# A minibinder at the tryptophan loop of a DUF1877 protein

A tryptophan on a loop was the landmark of this site on the target, a DUF1877 domain-containing protein from Myxococcales. All structures and binding effects here were computed, not measured, and may be mistaken.

Target sequence: MSINGNFRRVSADQLRDLLASPEQVNDVVYPPEDEDSDDDTSSNADHLPMEKNWHGLHFLLTGTAWEGASPLNFIAAGGQRVGEEDVGYGPPRAFTPQQVKDISRALEGVDGEGLRRRFNARKMDELEIYPQGWSDNDAEESLESLLEDFDALRSFLREGAEQGQALLVYLN

Starting binder, 82 residues: GSLKDYFKDPEKKKEFIEFLERFMEENGLEKDPDKKGLIKLIISYLDAGRYEDFLNMAKKDKEFLKNEKFKEFVEFLKKVNQ

Co-folded model of the target and the binder:
């Protein structure tokens, strides 16, 4: 059973409704399959699965297992919990549209060569970065996988910031 | 009570980390990378003082909760956190 990281963009109005009625969060995170409408506003384009790479990316962005300065610590910390509803491994953490703009600006300033220099499989295992075993894998393959997911995350949040969207971050 | 107050005693934190490490070894979880990763993440949350994340993850795994001693620890932690 793996622990998967997820990023989901929602409208500012959806976030407001979720914070007022957190019991609805499972319907947002796990929307019903829509078999009759291809033009539904709900789409997979607003969901970025990160699978097991979420913690590795957090380490590359912050240099720590769980700490780090806002806004780059958003994968593991920050935001506002959406009630007590469990969507897998706890409730989602929510970031407002302004926080998404701040995150996106910070991600645009990230130096990719800096991420490459921070990658260190031995150190990541010492800090117990999920899923561990970084030293047992091909380091270049692991790093390229992380950088591909970083690029996807950066583009995802850039689009969210441009559209004034909020963000849900959760593990399942 | 709260988990933060309970785990201010470093001996209590050490005892729970040692329990989780023994649980992993006694149940052969080191041979299953996914289960090993889950237990180590739970330990990492506890060690880092991420007590809400620690409890949320520990109380969720149905397979770990089949172990009576693991279940007892989770129930104890829930009561401490009330």
């Amino acid at each position: 059973m793996s622990i998967n990281g997820n990023f989901r963009r929602v409208s500012a109005d959806q976030l407001r409704d979720l914070l007022a009625s957190p019991e609805q969060v499972n319907d947002v995170v796990y929307p019903p399959e829509d078999e009759d409408s291809d033009d539904d506003t709900s789409s997979n384009a607003d969901h970025l699965p990160m699978e097991k790479n979420w913690h590795g990316l957090h380490f590359l962005l912050t240099g720590t297992a769980w700490e780090g300065a806002s806004p780059l610590n958003f994968i593991a910390a920050g935001g506002q919990r959406v009630g007590e509803e469990d969507v897998g491994y706890g409730p989602p953490r929510a970031f407002t549209p302004q926080q998404v703009k701040d995150i996106s600006r910070a991600l645009e300033g990230v130096d990719g060569e800096g991420l490459r220099r921070r990658f260190n499989a031995r150190k990541m295992d010492e800090l117990e970065i999920y899923p561990q075993g970084w030293s047992d894998n091909d380091a270049e393959e692991s790093l390229e996988s992380l950088l591909e997911d970083f690029d996807a995350l950066r583009s995802f949040l850039r689009e969210g910031a441009e559209q004034g969207q909020a963000l849900l971050v959760y593990l399942n | 009570g709260s988990l933060k107050d309970y785990f201010k005693d470093p001996e209590k934190k050490k005892e729970f980390i040692e329990f989780l490490e023994r649980f992993m070894e006694e149940n052969g979880l080191e041979k299953d990378p996914d289960k090993k990763g889950l237990i180590k993440l739970i330990i990492s949350y506890l060690d880092a003082g991420r007590y809400e994340d620690f409890l949320n993850m520990a109380k969720k795994d149905k397979e770990f909760l089949k172990n009576e001693k693991f279940k007892e620890f989770v129930e104890f932690l829930k009561k401490v956190n009330q």

The binder's helix 3 met that tryptophan, Trp66, with Leu41, Ser44, Tyr45 and Ala48, while helix 4 lay against target Ile3 and the loop around Tyr89. Each variant was made from the parent, the best design up to that point, and every change refers to the binder.

## Helix 3 and the following loop

Leu41Met + Ser44Asn + Lys60Tyr left the predicted hold on the target far looser than the parent's. Leu41 had rested against target Trp54, Trp66 and Tyr130, Ser44 had hydrogen-bonded to Trp66, and Lys60 had formed a salt bridge with target Asp86. The variant could not be placed reliably, and no single change could be blamed.

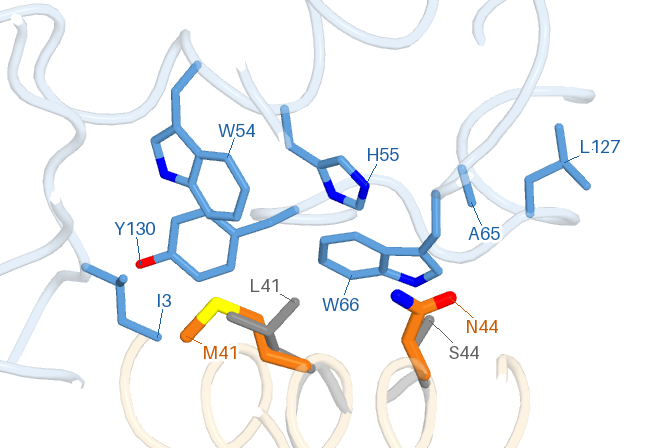
Leu41Met + Ser44Asn laid onto the parent's pose near target Trp54, Trp66 and Tyr130, with old side chains gray, new ones orange and target residues blue. The close-ups each come from a single predicted structure, whose polar contacts are dashed; the text goes by what most predictions agree on, which may be fewer bonds.

For Leu41Met alone, the predicted effect on binding was a decrease. Methionine reached the same three aromatic residues and added target Ile3. Branched leucine probably fitted this hollow better than a flexible chain, despite touching less.

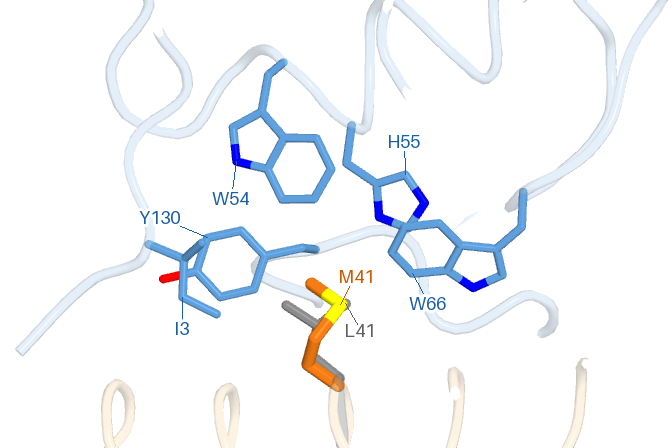
Leu41Met among target Ile3, Trp54, Trp66 and Tyr130.

Computed against the parent, Arg50Leu was strongly negative for binding. From the loop after helix 3, arginine had hydrogen-bonded to the backbone of target Ala76. A leucine side chain cannot do that, which may explain why no dependable bound arrangement emerged.

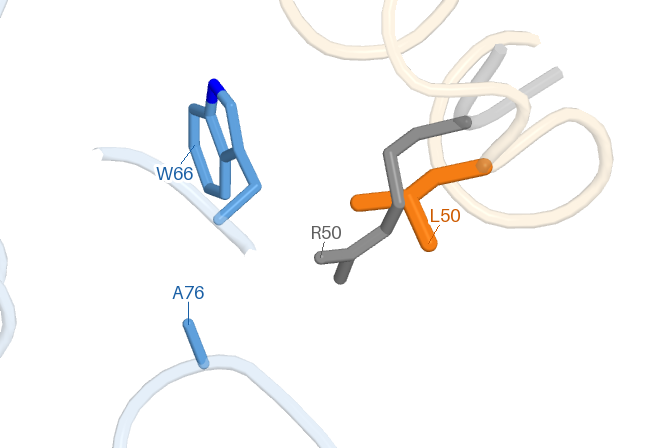
Arg50Leu near target Trp66 and Ala76.

The Arg50Met variant was expected to bind less tightly than the parent. Its placement was also uncertain. Methionine retains some of arginine's reach, perhaps softening the loss relative to leucine, but it too lacks a donor for the backbone bond.

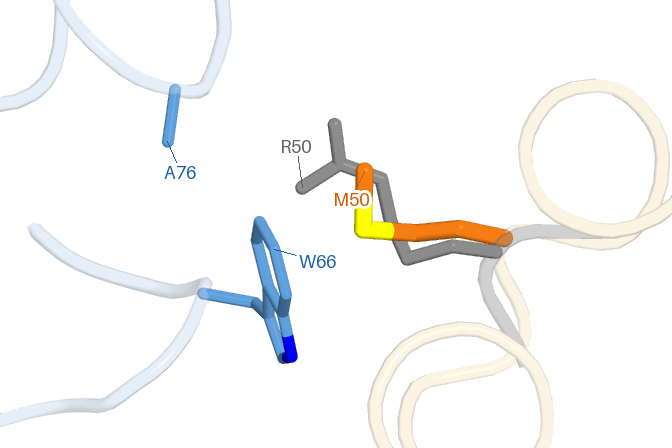
Arg50Met laid onto the parent's pose beside target Trp66 and Ala76.

## Across helices 3 and 4

Set against the parent, Lys40Arg + Leu41Met + Met57Leu was indistinguishable in predicted binding. Position 40 traded contact with target Gln132 for a salt bridge to Glu128, position 41 exchanged target Trp54 for Ile3, and position 57 stayed against target Ile3 and Tyr89. Binder Asp34 lost its hydrogen bond to the backbone of target Met1. The new salt bridge might have offset the cost of Met41, but was not tested alone. The parent stayed.

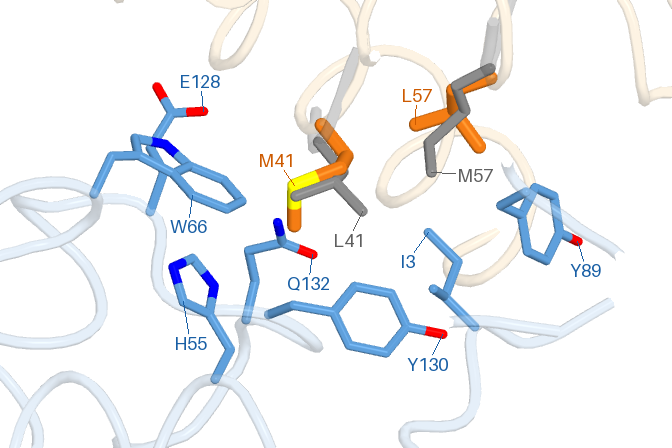
Leu41Met + Met57Leu near target Ile3, Trp66, Tyr89 and Tyr130.

Gly37Asn + Arg50Ile + Lys60Trp made the modelled grip much looser. Gly37 had grazed target Tyr130, Pro131 and Gln132, while the other changes removed the side chains bonding to target Ala76 and Asp86. No trustworthy pose resulted. Losing Arg50 was a plausible contributor, given the single changes there.

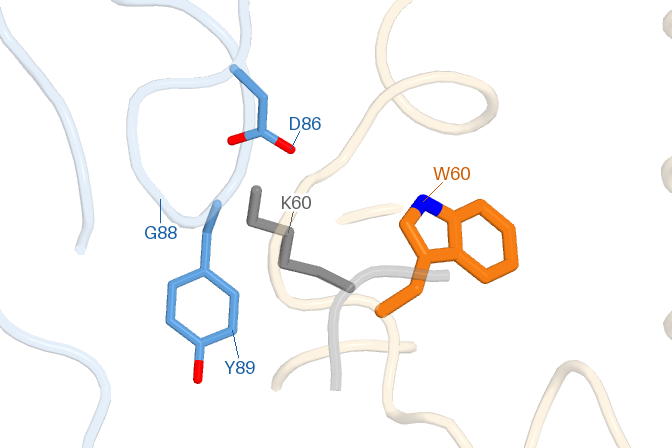
Lys60Trp beside target Asp86, Gly88 and Tyr89.

## The nonpolar patch from target Trp66 to Ile3

For Tyr45Leu, predicted binding showed a large increase. Leucine lay against target Trp66 as tyrosine had, and binder Arg50 now also leaned on that ring. The smaller, wholly nonpolar side chain may have let the tryptophan settle more closely against the binder. This variant became the parent.

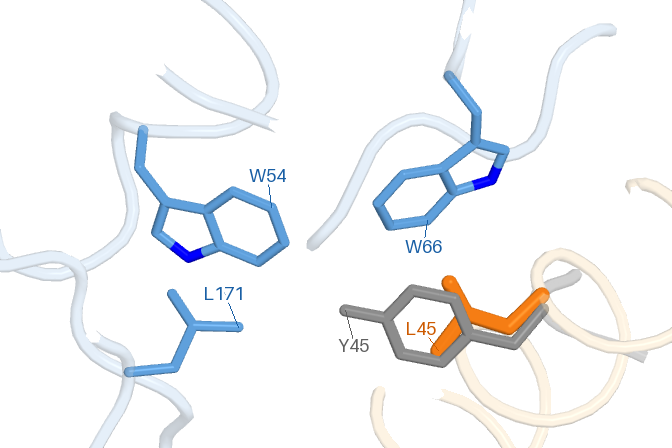
Tyr45Leu with target Trp54, Trp66 and Leu171.

Met57Leu was computed to be roughly flat for binding. Methionine had touched target Ile3 and Tyr89, whereas leucine kept only Tyr89. Another medium-sized nonpolar residue apparently sufficed, but the change was not kept.

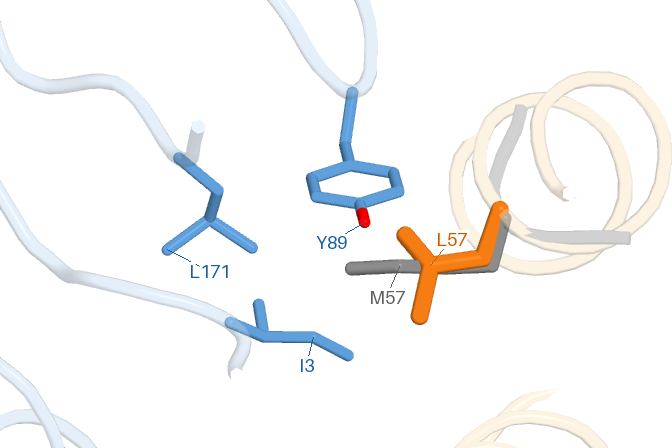
Met57Leu near target Ile3, Tyr89 and Leu171.

The Leu41Gly variant was expected to bind far less tightly than the parent. It removed the side chain nestled among target Trp54, Trp66 and Tyr130, and the complex could no longer be modelled with confidence. Glycine probably left a cavity and may also have destabilized helix 3.

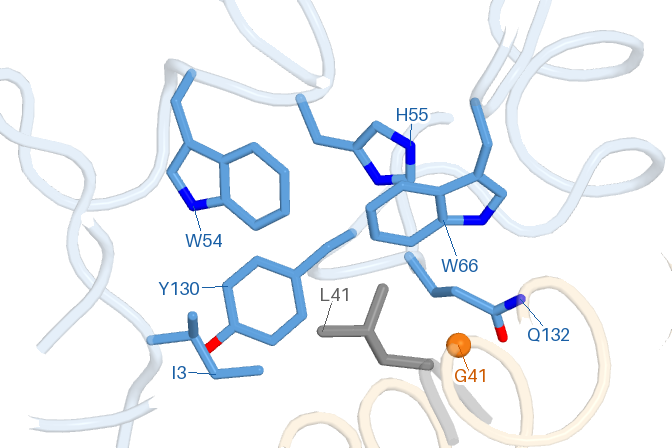
Leu41Gly amid target Trp54, Trp66 and Tyr130.

Compared with the parent, Leu38Ile was superior in predicted binding. Leucine had contacted target Ile3; isoleucine reached Met1 as well, and binder Ser44 gained contact with target Glu128. Branching nearer the backbone seemed to suit the target's amino terminus. Ile38 was carried forward with Leu45.

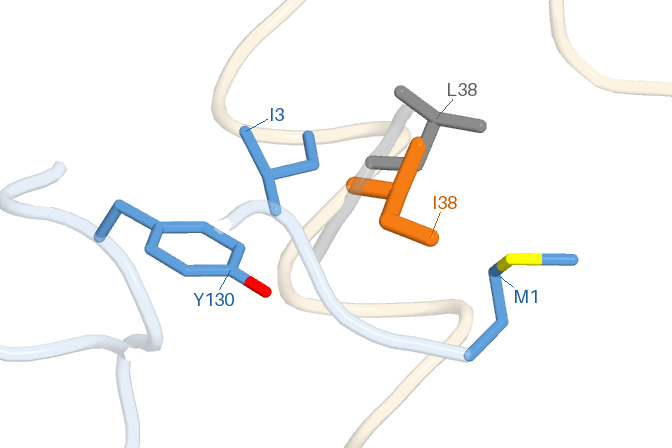
Leu38Ile beside target Met1, Ile3 and Tyr130.

## The charged rim

Phe16Ala + Asp47Lys + Met57Ile tightened the predicted hold. Asp47 had lacked a steady partner, whereas Lys47 formed a salt bridge with target Glu128. Position 16, in helix 2, made no lasting target contact in either form, and Ile57 kept methionine's contacts with target Ile3 and Tyr89.

Elsewhere, binder Leu41 gained target Ile3, and binder Asn56 gained target Tyr89. Binder Lys60 gave up packing against target Asp86 but kept their salt bridge and added a hydrogen bond to the Gly88 backbone. The charge reversal was an attractive explanation, though not isolated. All three changes entered the parent.

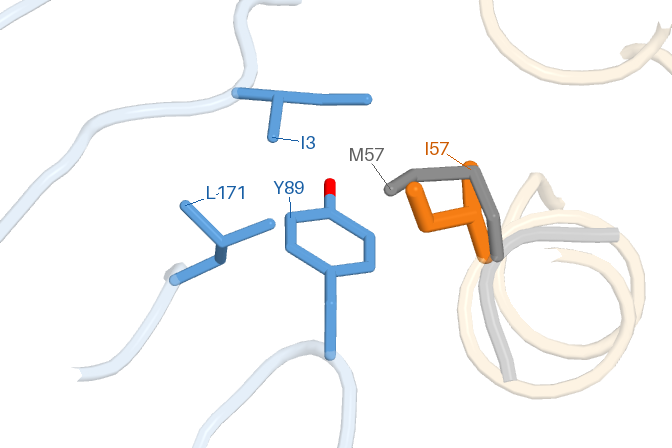
Met57Ile near target Ile3, Tyr89 and Leu171.

For Glu52Gln, the predicted shift in binding was essentially none. Glu52 had formed a salt bridge with target Arg81 in the starting design, but in this parent it only brushed that residue, as did glutamine. The charge seemed to matter little, and the parent was retained.

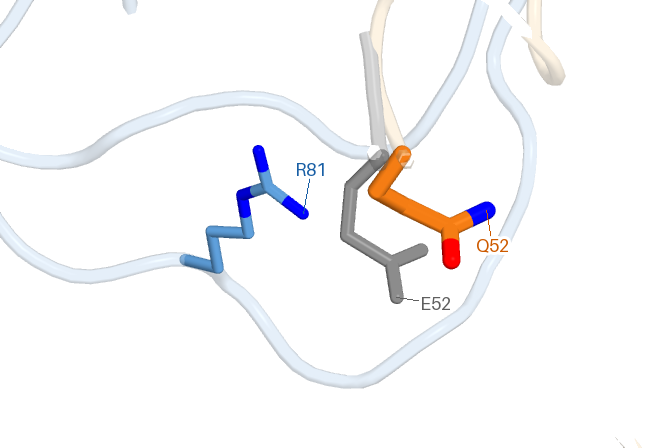
Glu52Gln beside target Arg81.

Computed against the parent, Gly37Phe + Lys40Gln + Lys47Asp was strongly negative for binding. Phe37 pressed on target Pro131 and Gln132, which glycine had only skimmed, and Gln40 hydrogen-bonded to Gln132 but lost lysine's contact with target Glu128. Asp47 forfeited the salt bridge to Glu128 and may have been repelled by it. Binder Asp34, Leu41 and Lys60 also lost their respective links to target Lys52, Ile3 and Gly88, suggesting a wider disturbance.

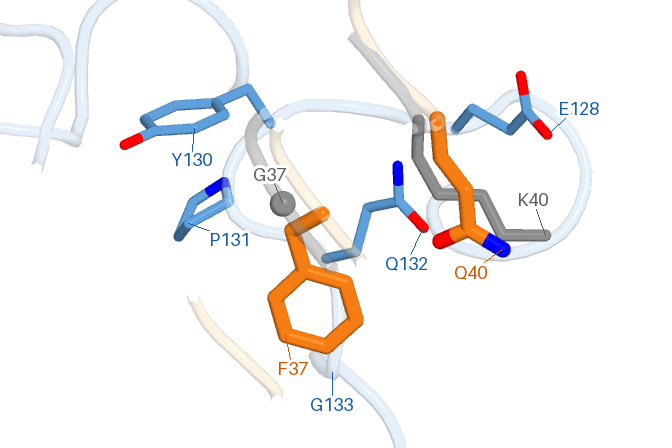
Gly37Phe + Lys40Gln near target Glu128, Pro131 and Gln132.

## The aromatic hollow and the target's Tyr89 loop

Leu41Phe + Glu52His + Lys60His was expected to bind much less tightly than the parent. Phe41 kept leucine's partners, and His52 remained marginal at target Arg81. His60 touched target Asp86, Tyr89 and Gly90 without lysine's salt bridge or backbone bond. Binder Ser44 lost its hydrogen bond to target Trp66, and binder Ala48 and Lys40 lost their packing against Trp66 and Gln132, respectively. New contacts, including a hydrogen bond from binder Asp61 to target Tyr89, did not compensate. The bulkier Phe41 may have displaced helix 3, though its share of the loss was unresolved.

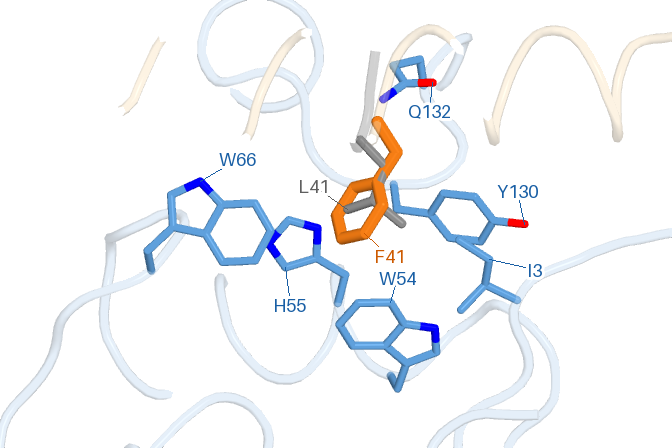
Leu41Phe among target Ile3, Trp54, Trp66 and Tyr130.

Set against the parent, Ile57Tyr was far inferior in modelled binding. Tyrosine kept target Tyr89 but exchanged Ile3 for Leu171. Binder Leu41 also lost target Ile3, and binder Asn56 lost Tyr89, although binder Asp34 and Lys60 gained contacts with target Met1 and Gly88, respectively. The ring was probably too large for a space that accepted methionine, leucine and isoleucine.

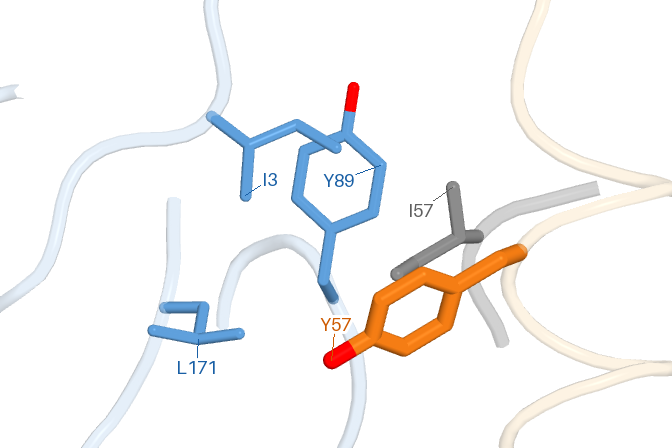
Ile57Tyr near target Ile3, Tyr89 and Leu171.

Ile38Val + Asn56Ser + Lys60Asn left the predicted hold about as it was. Val38 kept target Ile3 but lost Met1, and Ser56 scarcely reached target Tyr89 and Gly90, where asparagine had rested. Asn60 replaced lysine's salt bridge and backbone bond with a hydrogen bond to target Asp86. Binder Lys59 took up a salt bridge to Asp86, possibly balancing the losses. These changes were not kept.

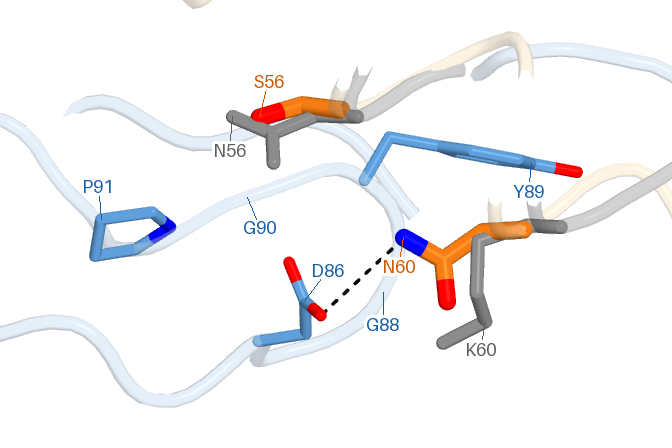
Lys60Asn + Asn56Ser beside target Asp86, Tyr89 and Gly90.

## The whole interface

The best design carried Phe16Ala + Leu38Ile + Tyr45Leu + Asp47Lys + Met57Ile. It was predicted to bind far better than the start, with a confidently modelled interface.

Final sequence: GSLKDYFKDPEKKKEAIEFLERFMEENGLEKDPDKKGIIKLIISLLKAGRYEDFLNIAKKDKEFLKNEKFKEFVEFLKKVNQ

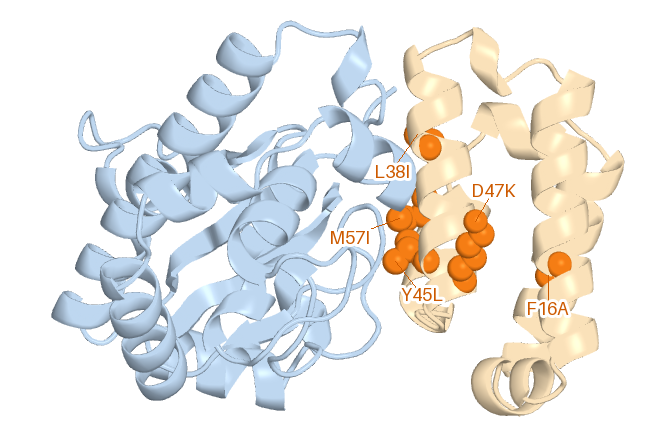
The final complex, with the target pale blue, the binder pale orange and side chains that differ from the start as orange spheres.

The predictions favored a core of medium-sized aliphatic side chains on the binder: Leu41 among target Trp54, Trp66 and Tyr130, Leu45 against Trp66, Ile38 against Met1 and Ile3, and isoleucine or a similar residue at 57 against Tyr89. Small Ser44 and Ala48 completed the binder's seat for Trp66.

Around that core, they favored Arg50 for bonding to the target backbone, Asp34 opposite target Lys52, Lys47 opposite target Glu128, and a lysine at 60, or perhaps 59, reaching target Asp86. Of these, only Arg50 was tested alone, and the charge at 52 appeared dispensable. The clearest things to avoid were tyrosine at 45 or 57, glycine or methionine at 41, and nonpolar residues at 50. Phenylalanine at 41 and aromatic residues at 60 were also disfavored, though only ever seen alongside other changes.